# Minibinder mutants against a RidA family protein

The target is a RidA family protein from Sar.

Target sequence: MSKIVRMVTEDPRMSNIVIHGGVVYISGQVDMTQDDTAGQAKGILAKIDDLLAKAGTDKKSLLTAQIWLKEIDRDFVAMNEVWNAWLDPENKPVRATVQANMAKPNILVEIQVTAAASCSPSGDDGQAK

Starting binder: VDLDDLGAELTWRRRGNYVHLIARVDLDGAEAAAARAFRRFVRRNRRALRRVARQLKRRFPDAEFRVQLFDEDGELVGLEELHV

Here is the predicted structure of the unmutated complex.
């Protein structure tokens, strides 16, 4: 039976990261420190990079992405420009993007991803010795 | 670098600013006690894990270190920060 590994925060409502069955599940990320959707998306994707790395994987292992936009007609193009610049084009996840009422008025975009928690080989992997 | 015998193969993986020390062991009763088994593993092997991490820190001086434990079936048992 697969084990569930959780990386919790001080937030009593949720974990940041859950790992189960070879999949890394990451809580939806926001970045309210930026004034526009492109800036928020850049900050969010940097947070996702760090969380993937903390879980021992990276964006080449992305499986799914869900994007919520407060104002999709206004922001879809700008968000996609940030996403496409960040994405590994040889390792694209499945993705959905929709408009939604957001949890706070200054959240313009939220992104939630999953990734494979694989032991992929790399030049930086090694035997300890 | 000589490693103390951990009873398991120890490898490592770098992702961003993290270096993960990765061990795989045969764990009896893994389904009910995974968190306890992981904490015991880290406690029993802390000196050896820190020794390995200090050696890798020479190569990756700014890295934060983490420990991952996998069971005999390749399932992740635990993952946490290793203070070096």
């Amino acid at each position: 039976m697969s084990k569930i590994v959780r990386m919790v925060t001080e937030d009593p409502r949720m974990s940041n990261i859950v790992i189960h069955g070879g999949v890394v599940y990451i809580s939806g990320q926001v970045d309210m420190t930026q004034d526009d959707t492109a800036g928020q998306a850049k900050g969010i994707l940097a947070k996702i990079d760090d969380l993937l790395a903390k879980a021992g994987t990276d964006k080449k292992s992305l499986l799914t992405a869900q994007i919520w936009l407060k104002e999709i007609d206004r922001d879809f193009v700008a968000m996609n420009e940030v996403w496409n610049a960040w994405l590994d084009p040889e390792n694209k996840p499945v993705r959905a993007t929709v408009q939604a009422n957001m949890a706070k008025p200054n959240i313009l975009v939220e992104i939630q991803v999953t990734a494979a928690a694989s032991c992929s080989p790399s030049g930086d992997d090694g035997q300890a010795k | 670098v000589d490693l103390d015998d951990l009873g398991a193969e120890l490898t490592w993986r770098r992702r961003g600013n993290y270096v993960h020390l990765i061990a795989r062991v045969d764990l009896d009763g893994a389904e009910a006690a995974a968190a306890r088994a992981f904490r015991r593993f880290v406690r029993r092997n802390r000196r050896a894990l820190r020794r390995v991490a200090r050696q890798l820190k020479r190569r990756f001086p700014d890295a934060e270190f983490r420990v991952q434990l996998f069971d005999e079936d390749g399932e992740l048992v635990g993952l946490e920060e290793l203070h070096v």

The structures and outcomes here are predictions from a structural model, plausible but never measured.

## V1W and H20Y

With V1W and H20Y, computed binding drops sharply from that of the starting design. Binder H20 lies against target G56 and hydrogen bonds to the backbone of A53 and G56, while binder V1 has no stable contact. Tyrosine may be too long for the histidine's site, but the mutant cannot be placed reliably, so the cause is uncertain.

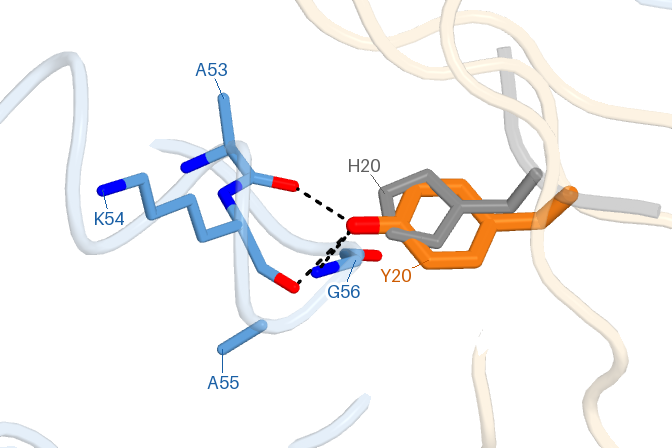
H20Y near target A53, K54, A55 and G56, with the old side chain in gray, the new one in orange and target residues in blue. Throughout, dashed lines are the polar contacts of just the one model drawn; the discussion ignores those that don't recur across predictions.

## T11S and Y18G

The T11S and Y18G mutant is predicted to bind far more weakly than the starting design, which remains the incumbent. Binder T11 rests on target Q127, and binder Y18 hydrogen bonds to target D50 while covering D50, A53 and K54. Serine removes only a methyl group, whereas glycine removes the whole ring, making Y18G the likelier cause. The model again finds no dependable binding arrangement.

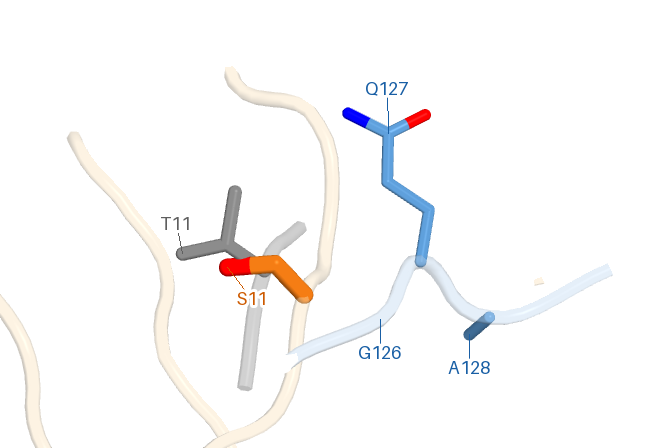
T11S beside target G126, Q127 and A128.

## R66M and L76M

R66M with L76M strengthens the modelled interaction, and this mutant becomes the incumbent. Binder R66 hydrogen bonds to the backbone of target K54. Methionine gives up that bond but still touches K54 and adds target M7, plausibly a better fit for a nonpolar side chain than for a positive charge beside a lysine. Binder M76 keeps the leucine's contacts with target V5 and I19, and binder T11 gains target S122 and G123. Neither mutation is tested alone.

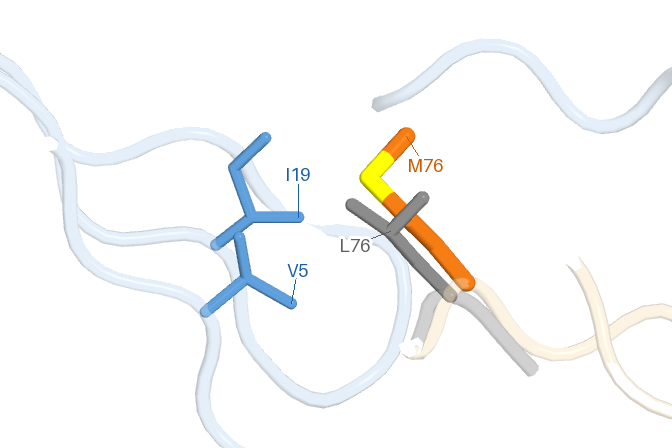
L76M next to target V5 and I19.

## T11S and M76I

Computed binding stays about level with T11S and M76I, so neither is kept. Binder S11 loses target S122 but retains Q127 and the hydrogen bond to the G123 backbone, as suits another small hydroxyl side chain. Binder I76 still meets target V5 and I19. This tolerance of serine adds to the suspicion that Y18G caused the earlier loss.

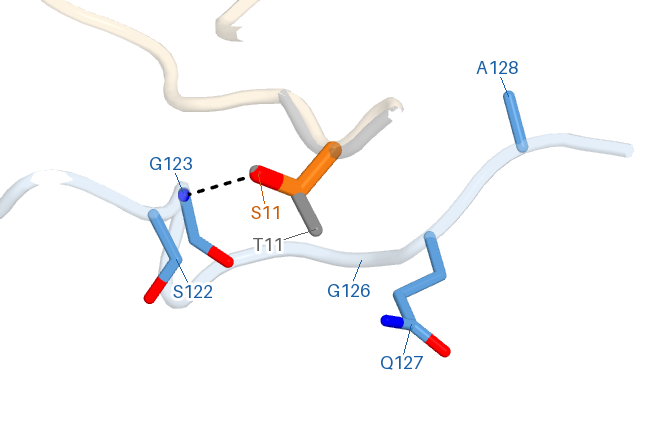
T11S among target S122, G123 and Q127.

## Q68M and M76I

Combining Q68M and M76I gives a mutant expected to be a stronger binder, and both are carried forward. Binder position 68 only grazes target A55 and G56 before and after, and binder I76 keeps target I19 but loses V5. Elsewhere, binder R13 gains a hydrogen bond to the target S120 backbone. The previous mutant hints that Q68M matters more, but the local contacts do not explain the gain.

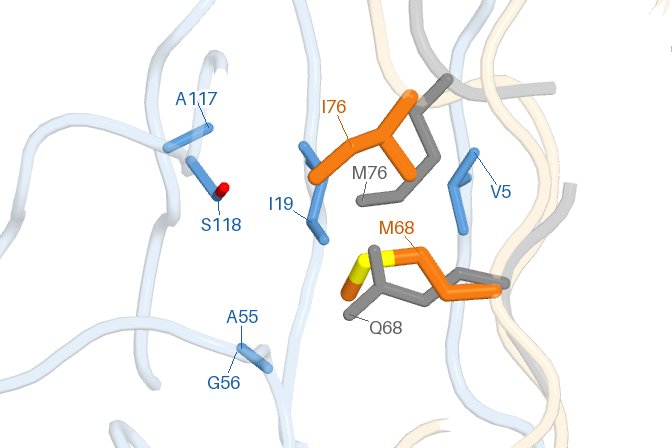
M76I and Q68M with target V5, I19, A55 and G56.

## T11R and D28S

T11R with D28S leaves predicted binding essentially unchanged, and the incumbent stands. Binder R11 keeps target Q127 but loses G123, while binder position 28 has no lasting contact in either form. Binder W12, R13 and R15 each lose a hydrogen bond to the target backbone, suggesting some slack along this strand.

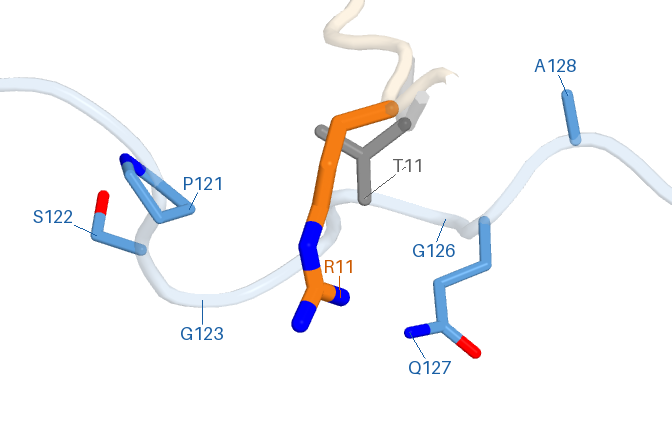
T11R near target S122, G123 and Q127.

## A30D and E31S

The A30D and E31S mutant is predicted to bind more tightly and takes over as the incumbent. Binder E31 lies against target M1 and K3, whereas the shorter S31 sits on target I4 and hydrogen bonds to its backbone. Binder G29 gains a backbone hydrogen bond to target K3, which D30 just brushes, where A30 had no stable contact. Serine may let the loop approach more closely and aspartate may complement the lysine's charge, but their effects are not separated.

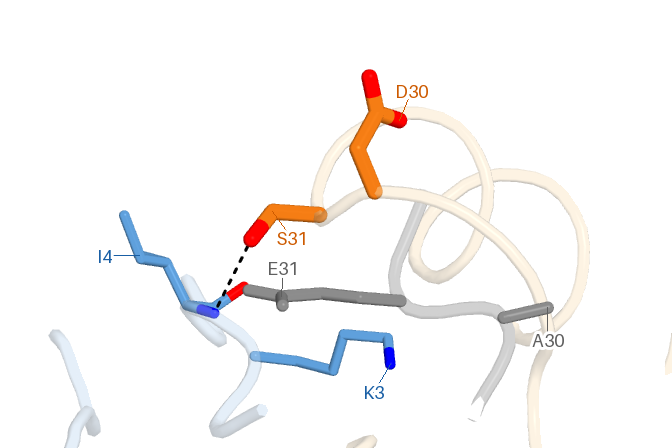
E31S and A30D by target K3 and I4, with the old binder laid onto the new pose.

## I22V and M66Y

Computed binding goes down with I22V and M66Y, and both are dropped. Shortening binder I22 removes its contact with target S122. Binder Y66 still touches target M7 and K54, but binder H20 loses A53, K54 and G56 on the target. The rigid ring may disturb this patch, though the shorter valine could also contribute.

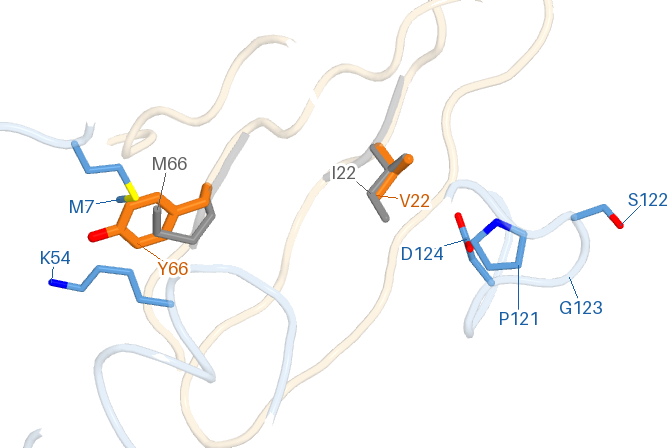
M66Y and I22V with target M7, K54 and S122.

## W12Q and Y18Q

W12Q and Y18Q make the modelled interaction much weaker, leaving the incumbent in place. Binder W12 pairs its backbone with target D125 and G126 and lies along D125 to Q127. Glutamine keeps none of this, and binder L10 also loses target A128, so the indole probably supports the strand pairing. Binder Q18 retains the hydrogen bond to target D50 and still touches A53 and K54, but no longer packs against D50.

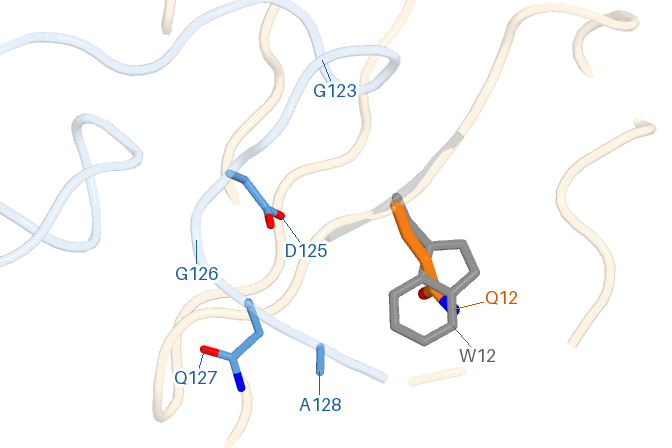
W12Q alongside target D125, G126 and Q127.

## G29Q and S31Y

The G29Q and S31Y mutant is expected to be a weaker binder and is not retained. Binder Q29 loses the glycine's backbone hydrogen bond to target K3. Binder Y31 leans on target K3 and I4 but lacks the serine's bond to the I4 backbone. Small residues seem better suited to this close approach.

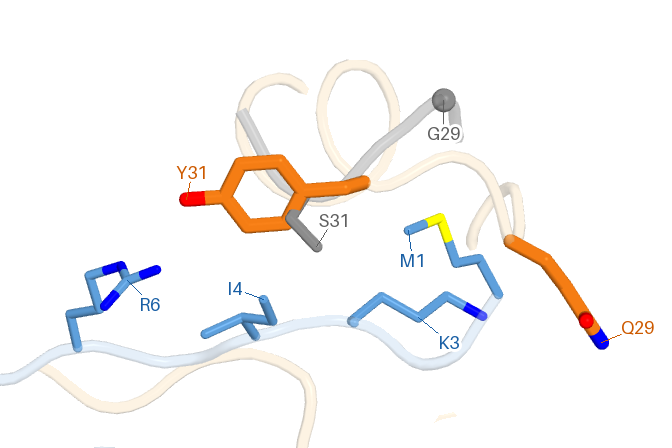
S31Y and G29Q near target K3 and I4.

## R13M and F70S

R13M and F70S have little net effect on computed binding, so the incumbent holds. Binder R13 hydrogen bonds to target S118 and the backbone of S120 and S122, while M13 instead rests on target G56 and C119. Binder F70 covers target S118, S120 and P121, but S70 merely skims C119. New contacts from binder R15 to target G56, T57 and S118 may offset the losses.

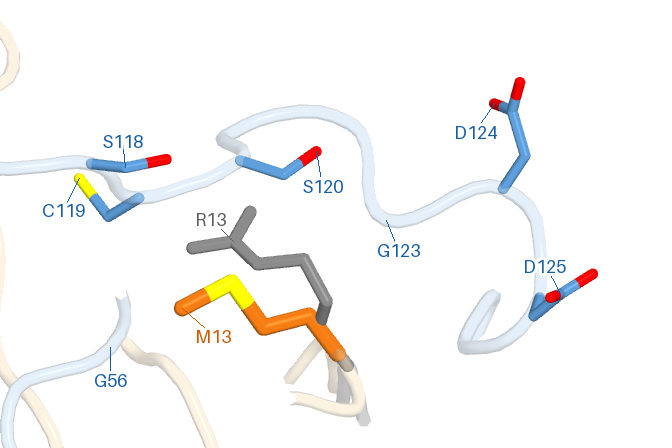
R13M among target G56, S118, C119 and S120.

## W12T and E75Q

With W12T and E75Q, the binder is predicted to bind more weakly, and neither mutation is kept. Binder T12, like Q12 before it, loses the hold on target D125 to Q127, and binder T11 loses target G123 and Q127. Binder position 75 stays at the fringe of target S2, G21 and G22. Even threonine, which favors strands, apparently cannot replace the broad tryptophan ring.

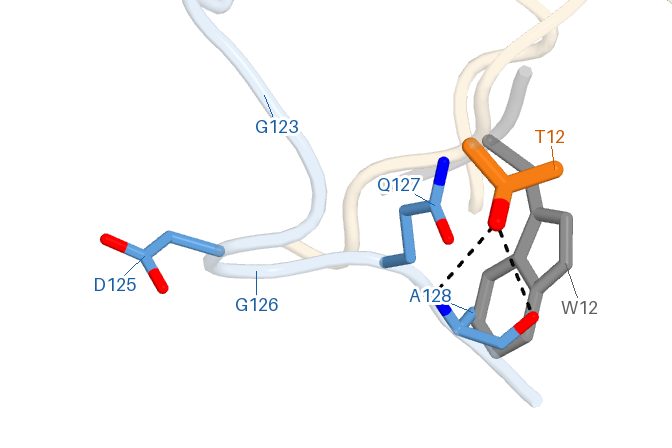
W12T beside target D125, G126 and Q127.

## D30Q and Q55W

The modelled interaction weakens with D30Q and Q55W, so the incumbent stays. Binder position 30 loses its light touch on target K3, and binder position 55 its equally faint one on target K129. Binder T11 and W12 also lose hydrogen bonds to target G123 and D125. Removing a negative charge near K3 may matter, but such marginal contacts explain little.

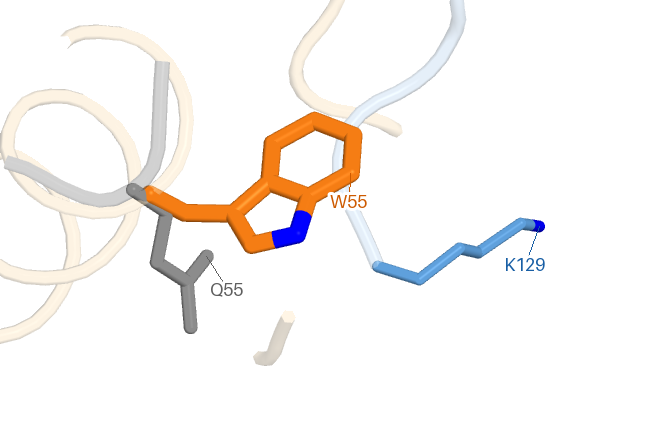
Q55W near target K129.

## T11K and G78K

T11K with G78K lowers computed binding, and the pair is discarded. Binder K11 keeps target Q127 but loses S122 and G123, and binder R13 loses its bonds to the target S120 and S122 backbone. Binder position 78 only grazes target V5 either way. Since arginine was tolerated at position 11, G78K may be the costlier mutation, perhaps by placing bulk and charge near a nonpolar surface.

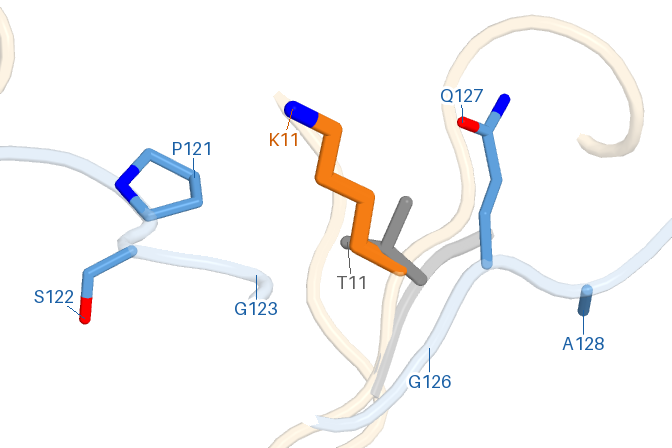
T11K near target S122, G123 and Q127.

## E75Q and L79E

The E75Q and L79E mutant is expected to be a far weaker binder and does not replace the incumbent. Binder L79 sits on target M7, and E79 puts a carboxylate against M7 and A55, where shedding its water is probably costly. Binder H20 loses target A53 and G56, and binder G29 its bond to target K3. Binder Q75 remains peripheral, though it also appeared in an earlier weakened mutant and cannot be cleared.

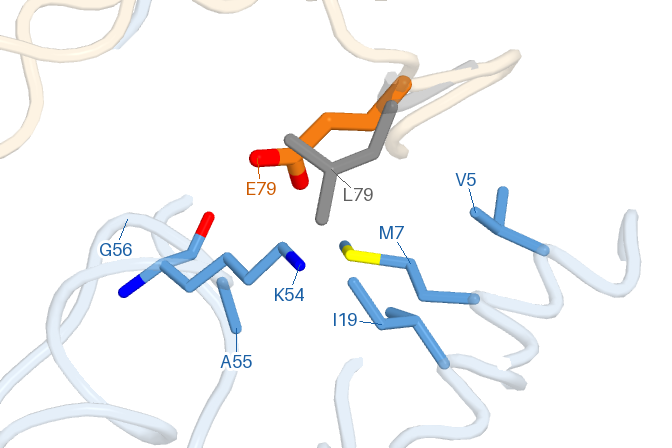
L79E among target M7, K54 and A55.

## R15I and E80N

Predicted binding is about the same with R15I and E80N, and neither is adopted. Binder I15 touches target A53 and G56 just as the arginine does, suggesting that this contact needs no charge. Binder position 80 remains at the edge of target M7. Binder H20 loses its packing on target K54 and G56 with no evident net cost.

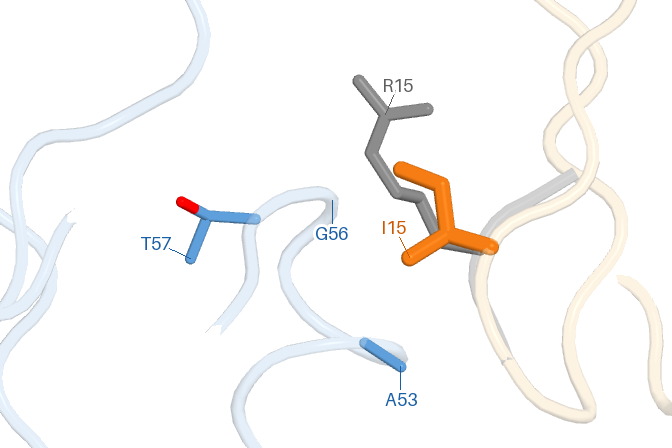
R15I beside target A53, G56 and T57.

## What the target wants from a binder

The best design is the last incumbent, carrying A30D, E31S, R66M, Q68M and L76I. It is predicted to bind far more tightly than the starting design, with a confidently modelled interface.

Final binder: VDLDDLGAELTWRRRGNYVHLIARVDLDGDSAAAARAFRRFVRRNRRALRRVARQLKRRFPDAEFMVMLFDEDGEIVGLEELHV

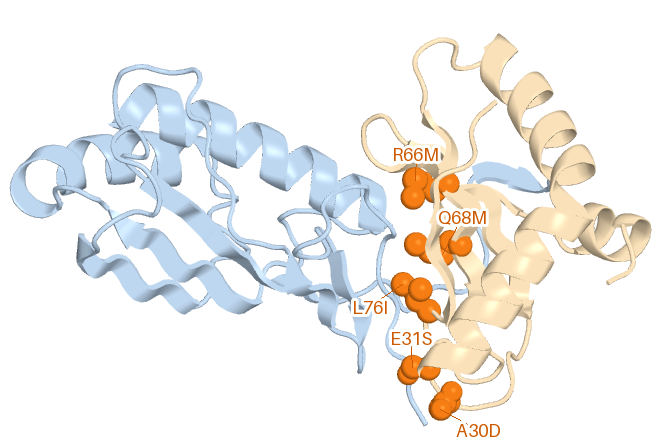
The whole final complex, with the target in pale blue, the binder in pale orange and side chains that differ from the start as orange spheres.

The predictions favor a binder strand, L10 to R14, running along the target's C-terminal stretch, with tryptophan at position 12 against target D125 to Q127. They also favor keeping binder Y18 and H20 on the target's D50 to G56 patch, where their rings offer both packing and hydrogen bonds.

Around target M7 and I19, the model prefers nonpolar, nonaromatic side chains, namely binder M66, I76 and L79, with M68 near target A55. At target K3 and I4, it prefers the small binder residues G29 and S31, which hydrogen bond to the target, with an acidic D30 between them. Binder positions 11, 13, 15 and 70 appear more forgiving.

The changes to avoid, each inferred from paired mutations, are shrinking binder W12 or Y18, enlarging H20, adding bulk at 29 or 31, putting a ring at 66, and introducing charge at 78 or 79.